The target is a HicB family antitoxin from a type II toxin-antitoxin system of a Rubrobacteraceae bacterium, and the binder is a nanobody.

Target sequence: MANYKYRVEIAYSEQDEGYIARVPELGCSAWGESVEEAAREVQDSIEAHLQALRKLGRPIPDPHVVTSA

Starting nanobody: QVQLVESGGGSVQAGGSLRLSCAASGRTSHLANMAWFRQAPGKERENVAVIYPSLGITYYAESVKGRFTISRDNAKNTVYLQMNSLKPEDTAVYYCAARRYFRGLSTGEDDFDYWGQGTQVTVSS

Predicted starting complex, target first:
Amino acid sequence: MANYKYRVEIAYSEQDEGYIARVPELGCSAWGESVEEAAREVQDSIEAHLQALRKLGRPIPDPHVVTSA
Amino acid sequence: QVQLVESGGGSVQAGGSLRLSCAASGRTSHLANMAWFRQAPGKERENVAVIYPSLGITYYAESVKGRFTISRDNAKNTVYLQMNSLKPEDTAVYYCAARRYFRGLSTGEDDFDYWGQGTQVTVSS
């Protein structure tokens, strides 16, 4: 499993009755019954999105990493 | 969890136009891509068009390129298929489909998790 450095935002959604993980830098997302499931599912979506960008010949966005550690 | 309802089907003469709509309801915030498929009598269900919102691109089957346009209304979770220059060969039941997670650009019917009941389009000569 690849370790990506993209920002992942997870929040509960009343409409979806579960957690939505969103990746603003790529525009992909996933759903899960738990935070852990949503986070796991979105990693697969990130991988697929990056592979699609490479296939289309489009640039891979650089992640916004936290610099104040 | 996700319900898809097609509308806008009907009968039209060759050369005419129809616009299909697919309204998604339920747990729709995470849907990755949506598509139109069709099944003519005696034939297998085939992909017609796919929209990939996160990538901003669309895909069309060769048989409909230049005549059909897929589009999406983000505010309404609704996808459209504008069908122009219709031919008798376009006669089929049209199905809306949606994918739960983005897993690539593939367009096979096994790549889609949710399906509508279908709407009949009949094109007469």

Numbering runs sequentially along each chain, not by an antibody scheme. Every structure and binding effect here is a computational prediction, with no experimental measurement behind it.

In the starting design, our first reference, CDR1 residues G26 to S29 hydrogen-bond to target Q15 and D16, R27 pairs with target E17, and H30 rests on target W31. From CDR2, L55 and I57 cover a helical patch that includes target L53 and L56. In CDR3, Y101 lies against target A30, W31 and E41, R103 pairs with target E41 and D44, and F102 and L105 meet the helix around target A52.

What does R27N do in CDR1? The variant ranks worse than the reference. Asparagine still touches target D16 but gives up the hydrogen bond to its backbone and the salt bridge to target E17, while binder S29 and R103 also lose contacts. In this setting, a positive charge seems useful beside the two acids.

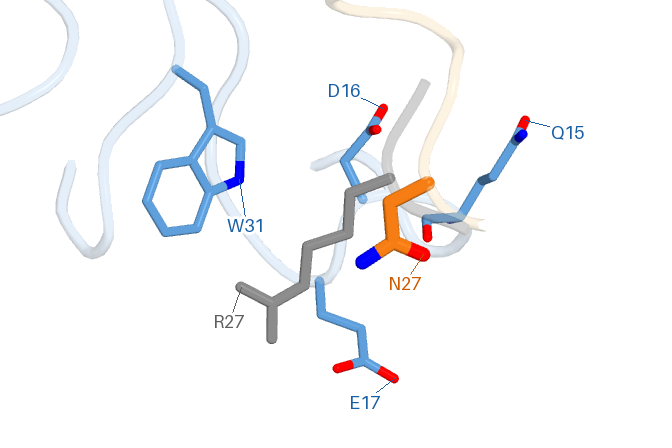
R27N near target D16 and E17, with the old side chain gray, the new one orange and target residues blue. The close-ups each come from a single predicted structure, whose polar contacts are dashed; some don't hold up in repeat predictions, and the text doesn't count them.

How does I57Y fare in CDR2? Predicted affinity is essentially unchanged, so isoleucine stays. Either side chain leans on target L56, and the larger ring finds no additional partner.

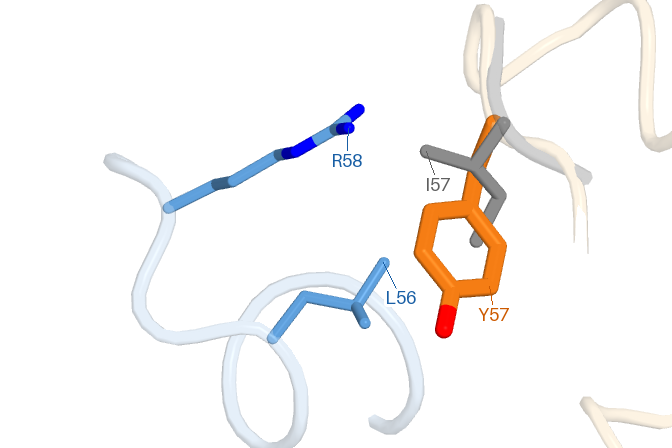
I57Y beside target L56 and R58.

What about S29Y+R103W, one substitution in CDR1 and one in CDR3? The pair is predicted to destabilize the complex greatly. Serine had hydrogen-bonded to target D16, and arginine had engaged target E41, D44 and S45. The variant cannot be placed reliably. Bulky aromatics may suit these acidic surfaces poorly, but we cannot divide the blame.

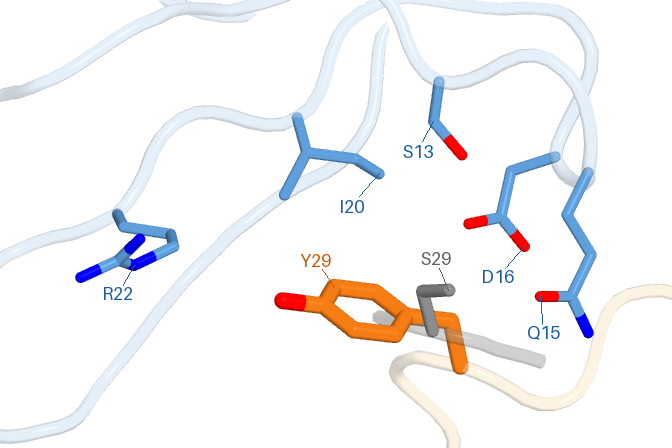
S29Y near target Q15, D16 and I20.

What follows from adding one hydroxyl, with F102Y? This is a poorer predicted binder. Phenylalanine nestles against target A48, H49 and A52, where a hydroxyl might lack room or a polar partner. That remains an inference, since the variant's binding geometry is uncertain.

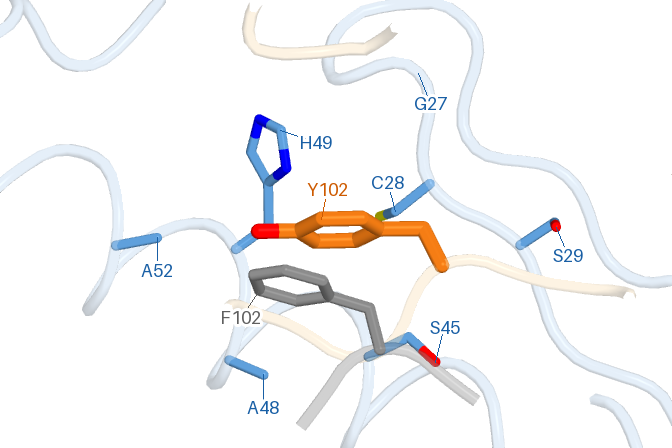
F102Y among target S45, A48, H49 and A52.

Back in CDR1, how does T28R compare? Predicted affinity increases, and this variant becomes the reference. Threonine's hydrogen bonds to target Q15 and D16 give way to packing on target W31 and a salt bridge with target E33. Binder H30 also gains contacts with target D16, I20 and S29, so the benefit may come from a resettled loop as well as from arginine's reach.

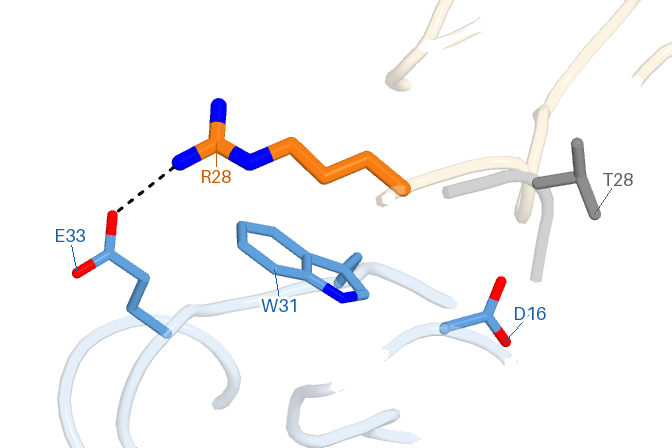
T28R near target D16, W31 and E33, with the old binder overlaid on the new pose.

What does a further arginine next door, S29R, bring? It ranks about level and is not kept. Serine's backbone hydrogen bond to target D16 is exchanged for packing against target Q15, and small gains and losses elsewhere appear to cancel.

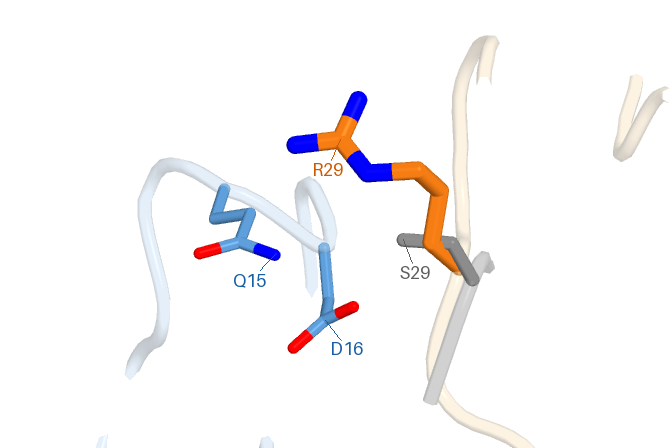
S29R beside target Q15 and D16.

What happens with L105D in CDR3? The variant is predicted to bind far more weakly. Leucine had covered target A52 and L56, and with aspartate no dependable pose emerges. A carboxylate probably pays heavily for shedding water against such a nonpolar patch.

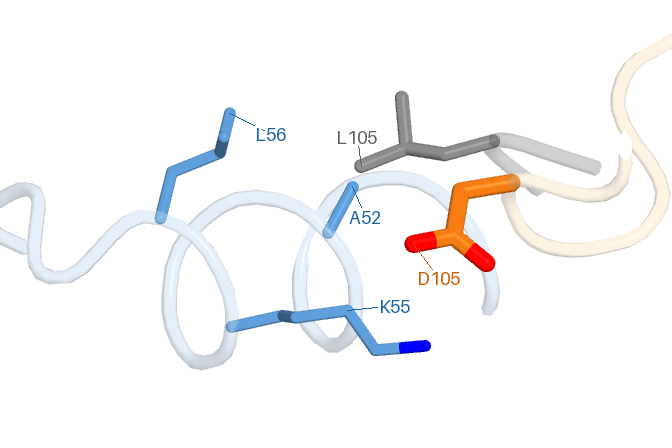
L105D near target A52, K55 and L56, with the variant overlaid on the earlier pose.

Where does R27L leave us? Predicted affinity decreases sharply. Arginine had packed against target E17 and paired with its charge, whereas the leucine variant has no well-defined placement. Leucine's side chain offers neither charge nor hydrogen bonds, a likely mismatch for this acidic edge.

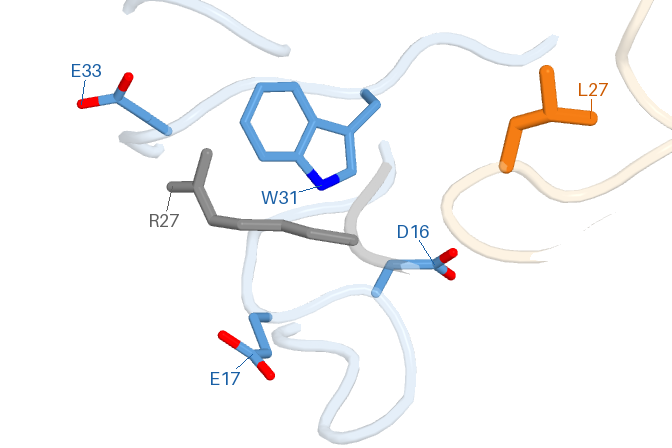
R27L near target D16, E17 and W31, with the variant overlaid on the earlier pose.

What comes of trading a CDR3 ring for an amide, Y101N? It is predicted to stabilize the complex and joins T28R in the reference. Asparagine keeps tyrosine's contact with target A30 and its hydrogen bond to the backbone of target W31. It gives up packing on target W31 and E41 but now hydrogen-bonds to E41, while binder R100 comes onto W31. These gains seem to outweigh the packing that binder F102 and L105 lose on the helix.

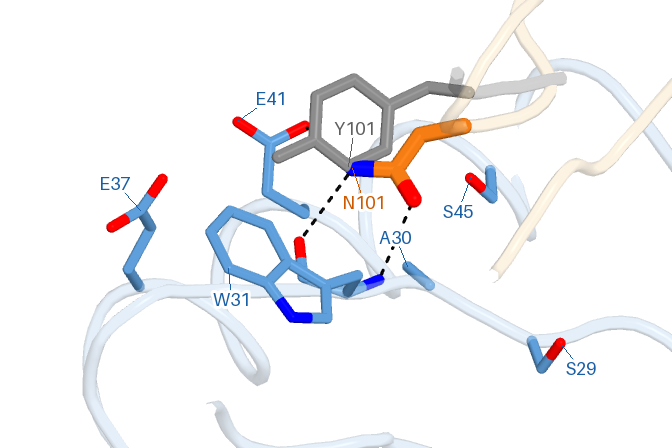
Y101N among target A30, W31 and E41.

And if the arginine shifts one place along, with R28A+S29R? The variant ranks better and becomes the reference. Binder R28, by now contacting target Q15, E17 and W31, yields to an alanine whose backbone bonds to target D16. Binder R29 keeps serine's backbone bond to D16 and packs against target Q15 instead of hydrogen-bonding to it. Binder R100 gains a salt bridge to D16 too. Since S29R alone was neutral earlier, the benefit may depend on the combination or its surroundings.

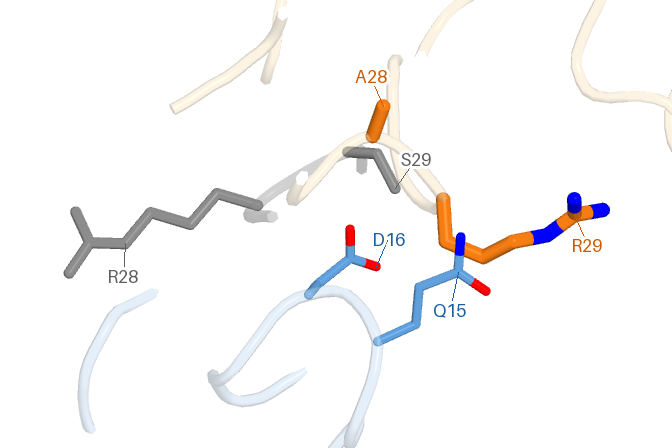
R28A+S29R beside target Q15 and D16, with the old binder overlaid on the new pose.

How does the complex respond to R100F in CDR3? We get a much poorer predicted binder. Phenylalanine lies on target W31 as arginine did, but the salt bridge to target D16 disappears, along with binder A28's backbone bond to that residue. Packing alone apparently cannot replace the charge.

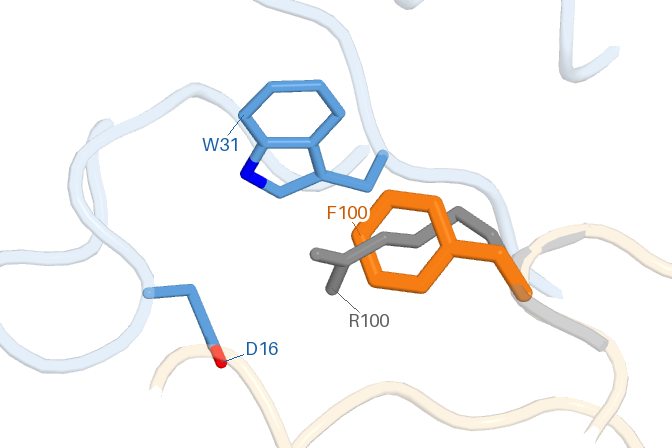
R100F beside target D16 and W31.

What is the effect of R29A+I57P? The pair ranks far worse. Alanine preserves arginine's contacts with target Q15 and D16, but proline loses isoleucine's hold on target L56, and CDR3 drops hydrogen bonds to target E41 and S45. The contacts cast suspicion on proline, although neither substitution is tested alone.

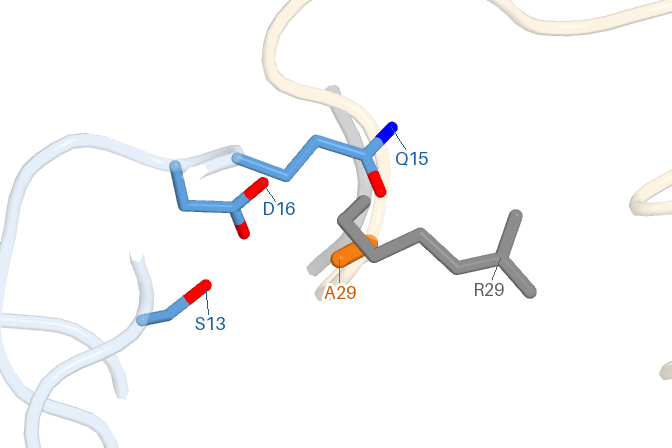
R29A near target S13, Q15 and D16.

What does R27N do in the present reference? This time predicted affinity holds about steady, and arginine is retained. Asparagine loses the salt bridge but still packs against target D16 and E17, and it adds a hydrogen bond to the D16 backbone. That may offset the losses, including hydrogen bonds from binder A28 and R103. The same substitution can fare differently once its neighbours change.

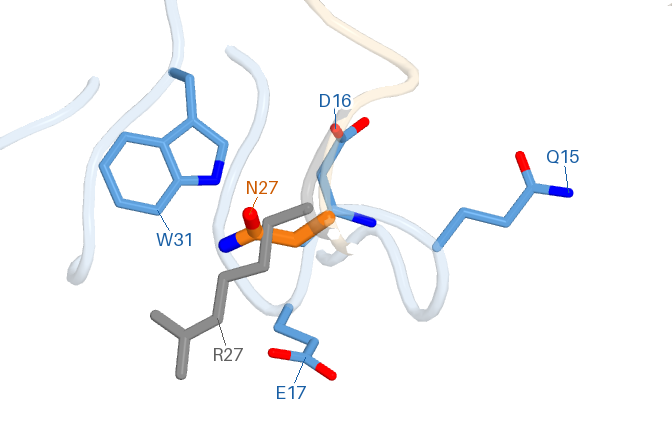
R27N near target Q15, D16 and E17.

How about removing a different charge, with R29Q? The ranking is much the same, and the reference stands. Glutamine keeps the packing on target Q15 and the backbone bond to target D16, suggesting that charge is dispensable here. Its added contacts with target S13 and I20 bring no evident gain.

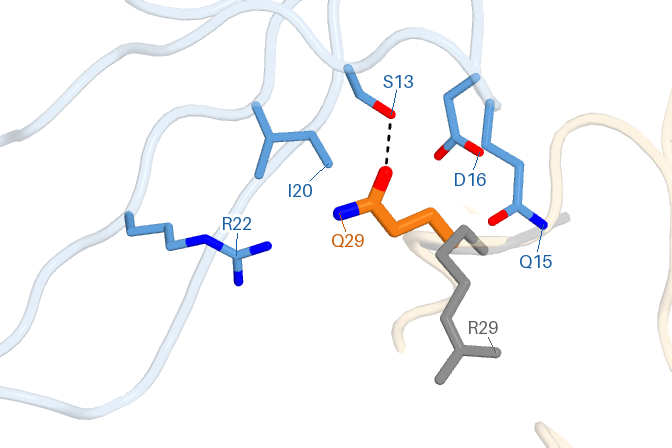
R29Q among target S13, Q15, D16 and I20.

What if CDR3 carries N101S? Predicted affinity decreases steeply. Serine retains the contacts with target A30 and the W31 backbone but seems too short to bond to target E41. Binder A28 and H30 also lose contacts, and new ones from binder S54 and F102 apparently do not compensate.

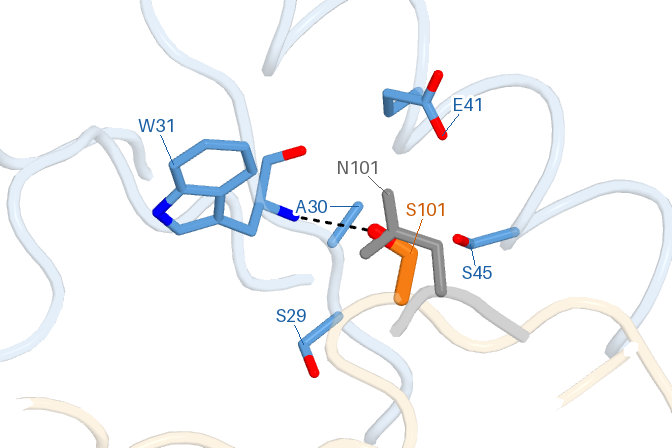
N101S near target A30, W31 and E41.

How does N101D+G104I compare? It is predicted to destabilize the complex severely, and no trustworthy pose is found. Aspartate would put a negative charge beside target E41, asparagine's former partner, while isoleucine adds bulk where glycine only grazes target A48. Either or both could be responsible.

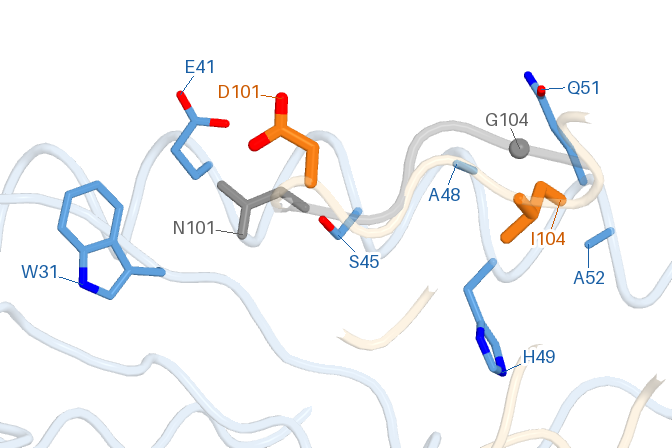
N101D+G104I near target W31, E41 and A48, with the variant overlaid on the earlier pose.

What do two amides in CDR1, R29N+H30N, give us? The variant is a comparable predicted binder and is not adopted. Binder N29 preserves arginine's contacts. Binder N30 still touches target I20 and hydrogen-bonds to target S29, but loses histidine's contacts with target D16, A30 and W31, and binder R100 loses its salt bridge. The contacts do not explain why this costs so little, which cautions against attributing the R100F result to that bridge alone.

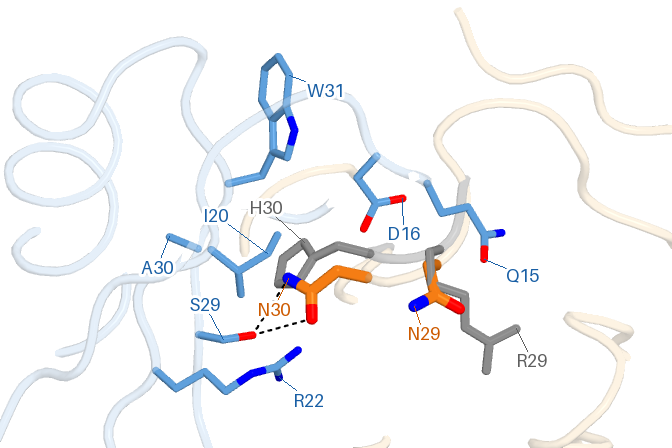
R29N+H30N among target Q15, D16, I20, S29 and W31.

And what of R29L? It is predicted to bind much more weakly, so arginine stays. Leucine loses the contacts with target Q15 and D16 and finds no lasting replacement. Binder R27 now reaches target W31 and E33, while binder H30 loses contacts with target D16, I20 and S29, suggesting that the loop rearranges unfavorably.

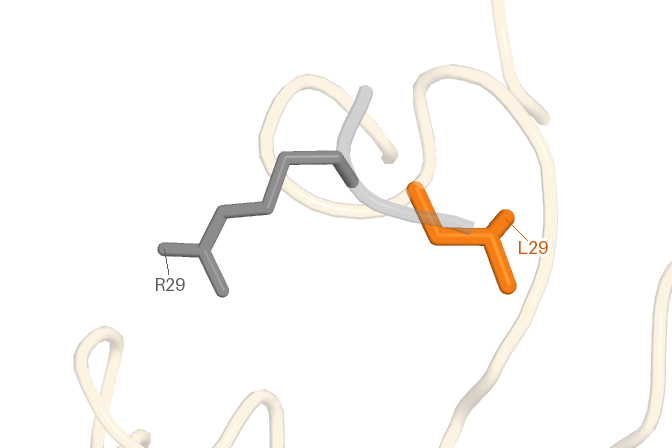
R29L, with the old binder overlaid on the new pose and no target residue close enough to draw.

The best design overall carries T28A+S29R+Y101N. It ranks far better than the starting nanobody, and its interface is predicted with confidence.

Final nanobody: QVQLVESGGGSVQAGGSLRLSCAASGRARHLANMAWFRQAPGKERENVAVIYPSLGITYYAESVKGRFTISRDNAKNTVYLQMNSLKPEDTAVYYCAARRNFRGLSTGEDDFDYWGQGTQVTVSS

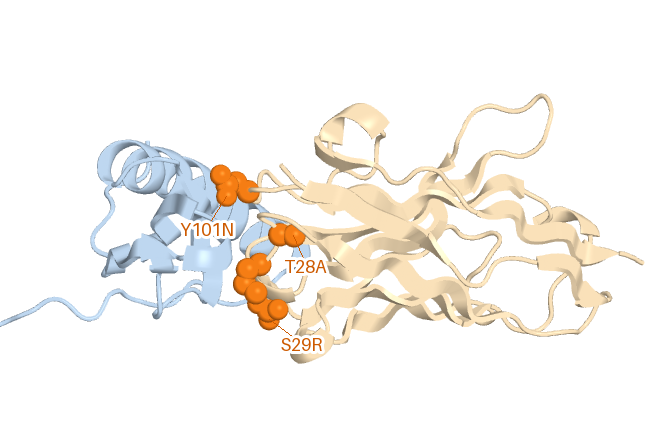
The whole final complex, with the target pale blue, the binder pale orange and the side chains that differ from the start as orange spheres.

So what does this target want from a binder? Around target Q15, D16 and E17, the predictions favor a largely polar CDR1 whose backbone at positions 28 to 30 can bond to D16. Arginine suits binder position 27, with asparagine matching it only in the later setting. Alanine at 28 works alongside arginine at 29, where an amide also serves, and leucine is best avoided at both 27 and 29.

In CDR3, the predictions favor arginine at 100 against target D16 and W31, and asparagine at 101 linking the W31 backbone to target E41, ahead of tyrosine or serine. Binder R103 complements target E41 and D44, though it is never varied alone. Along the helix from target A48 to L56, the modelled interface rests on nonpolar side chains: binder L55, F102 and L105, with isoleucine or tyrosine at 57. There, the predictions argue against a hydroxyl on the ring at 102 and, more strongly, an acid at 105.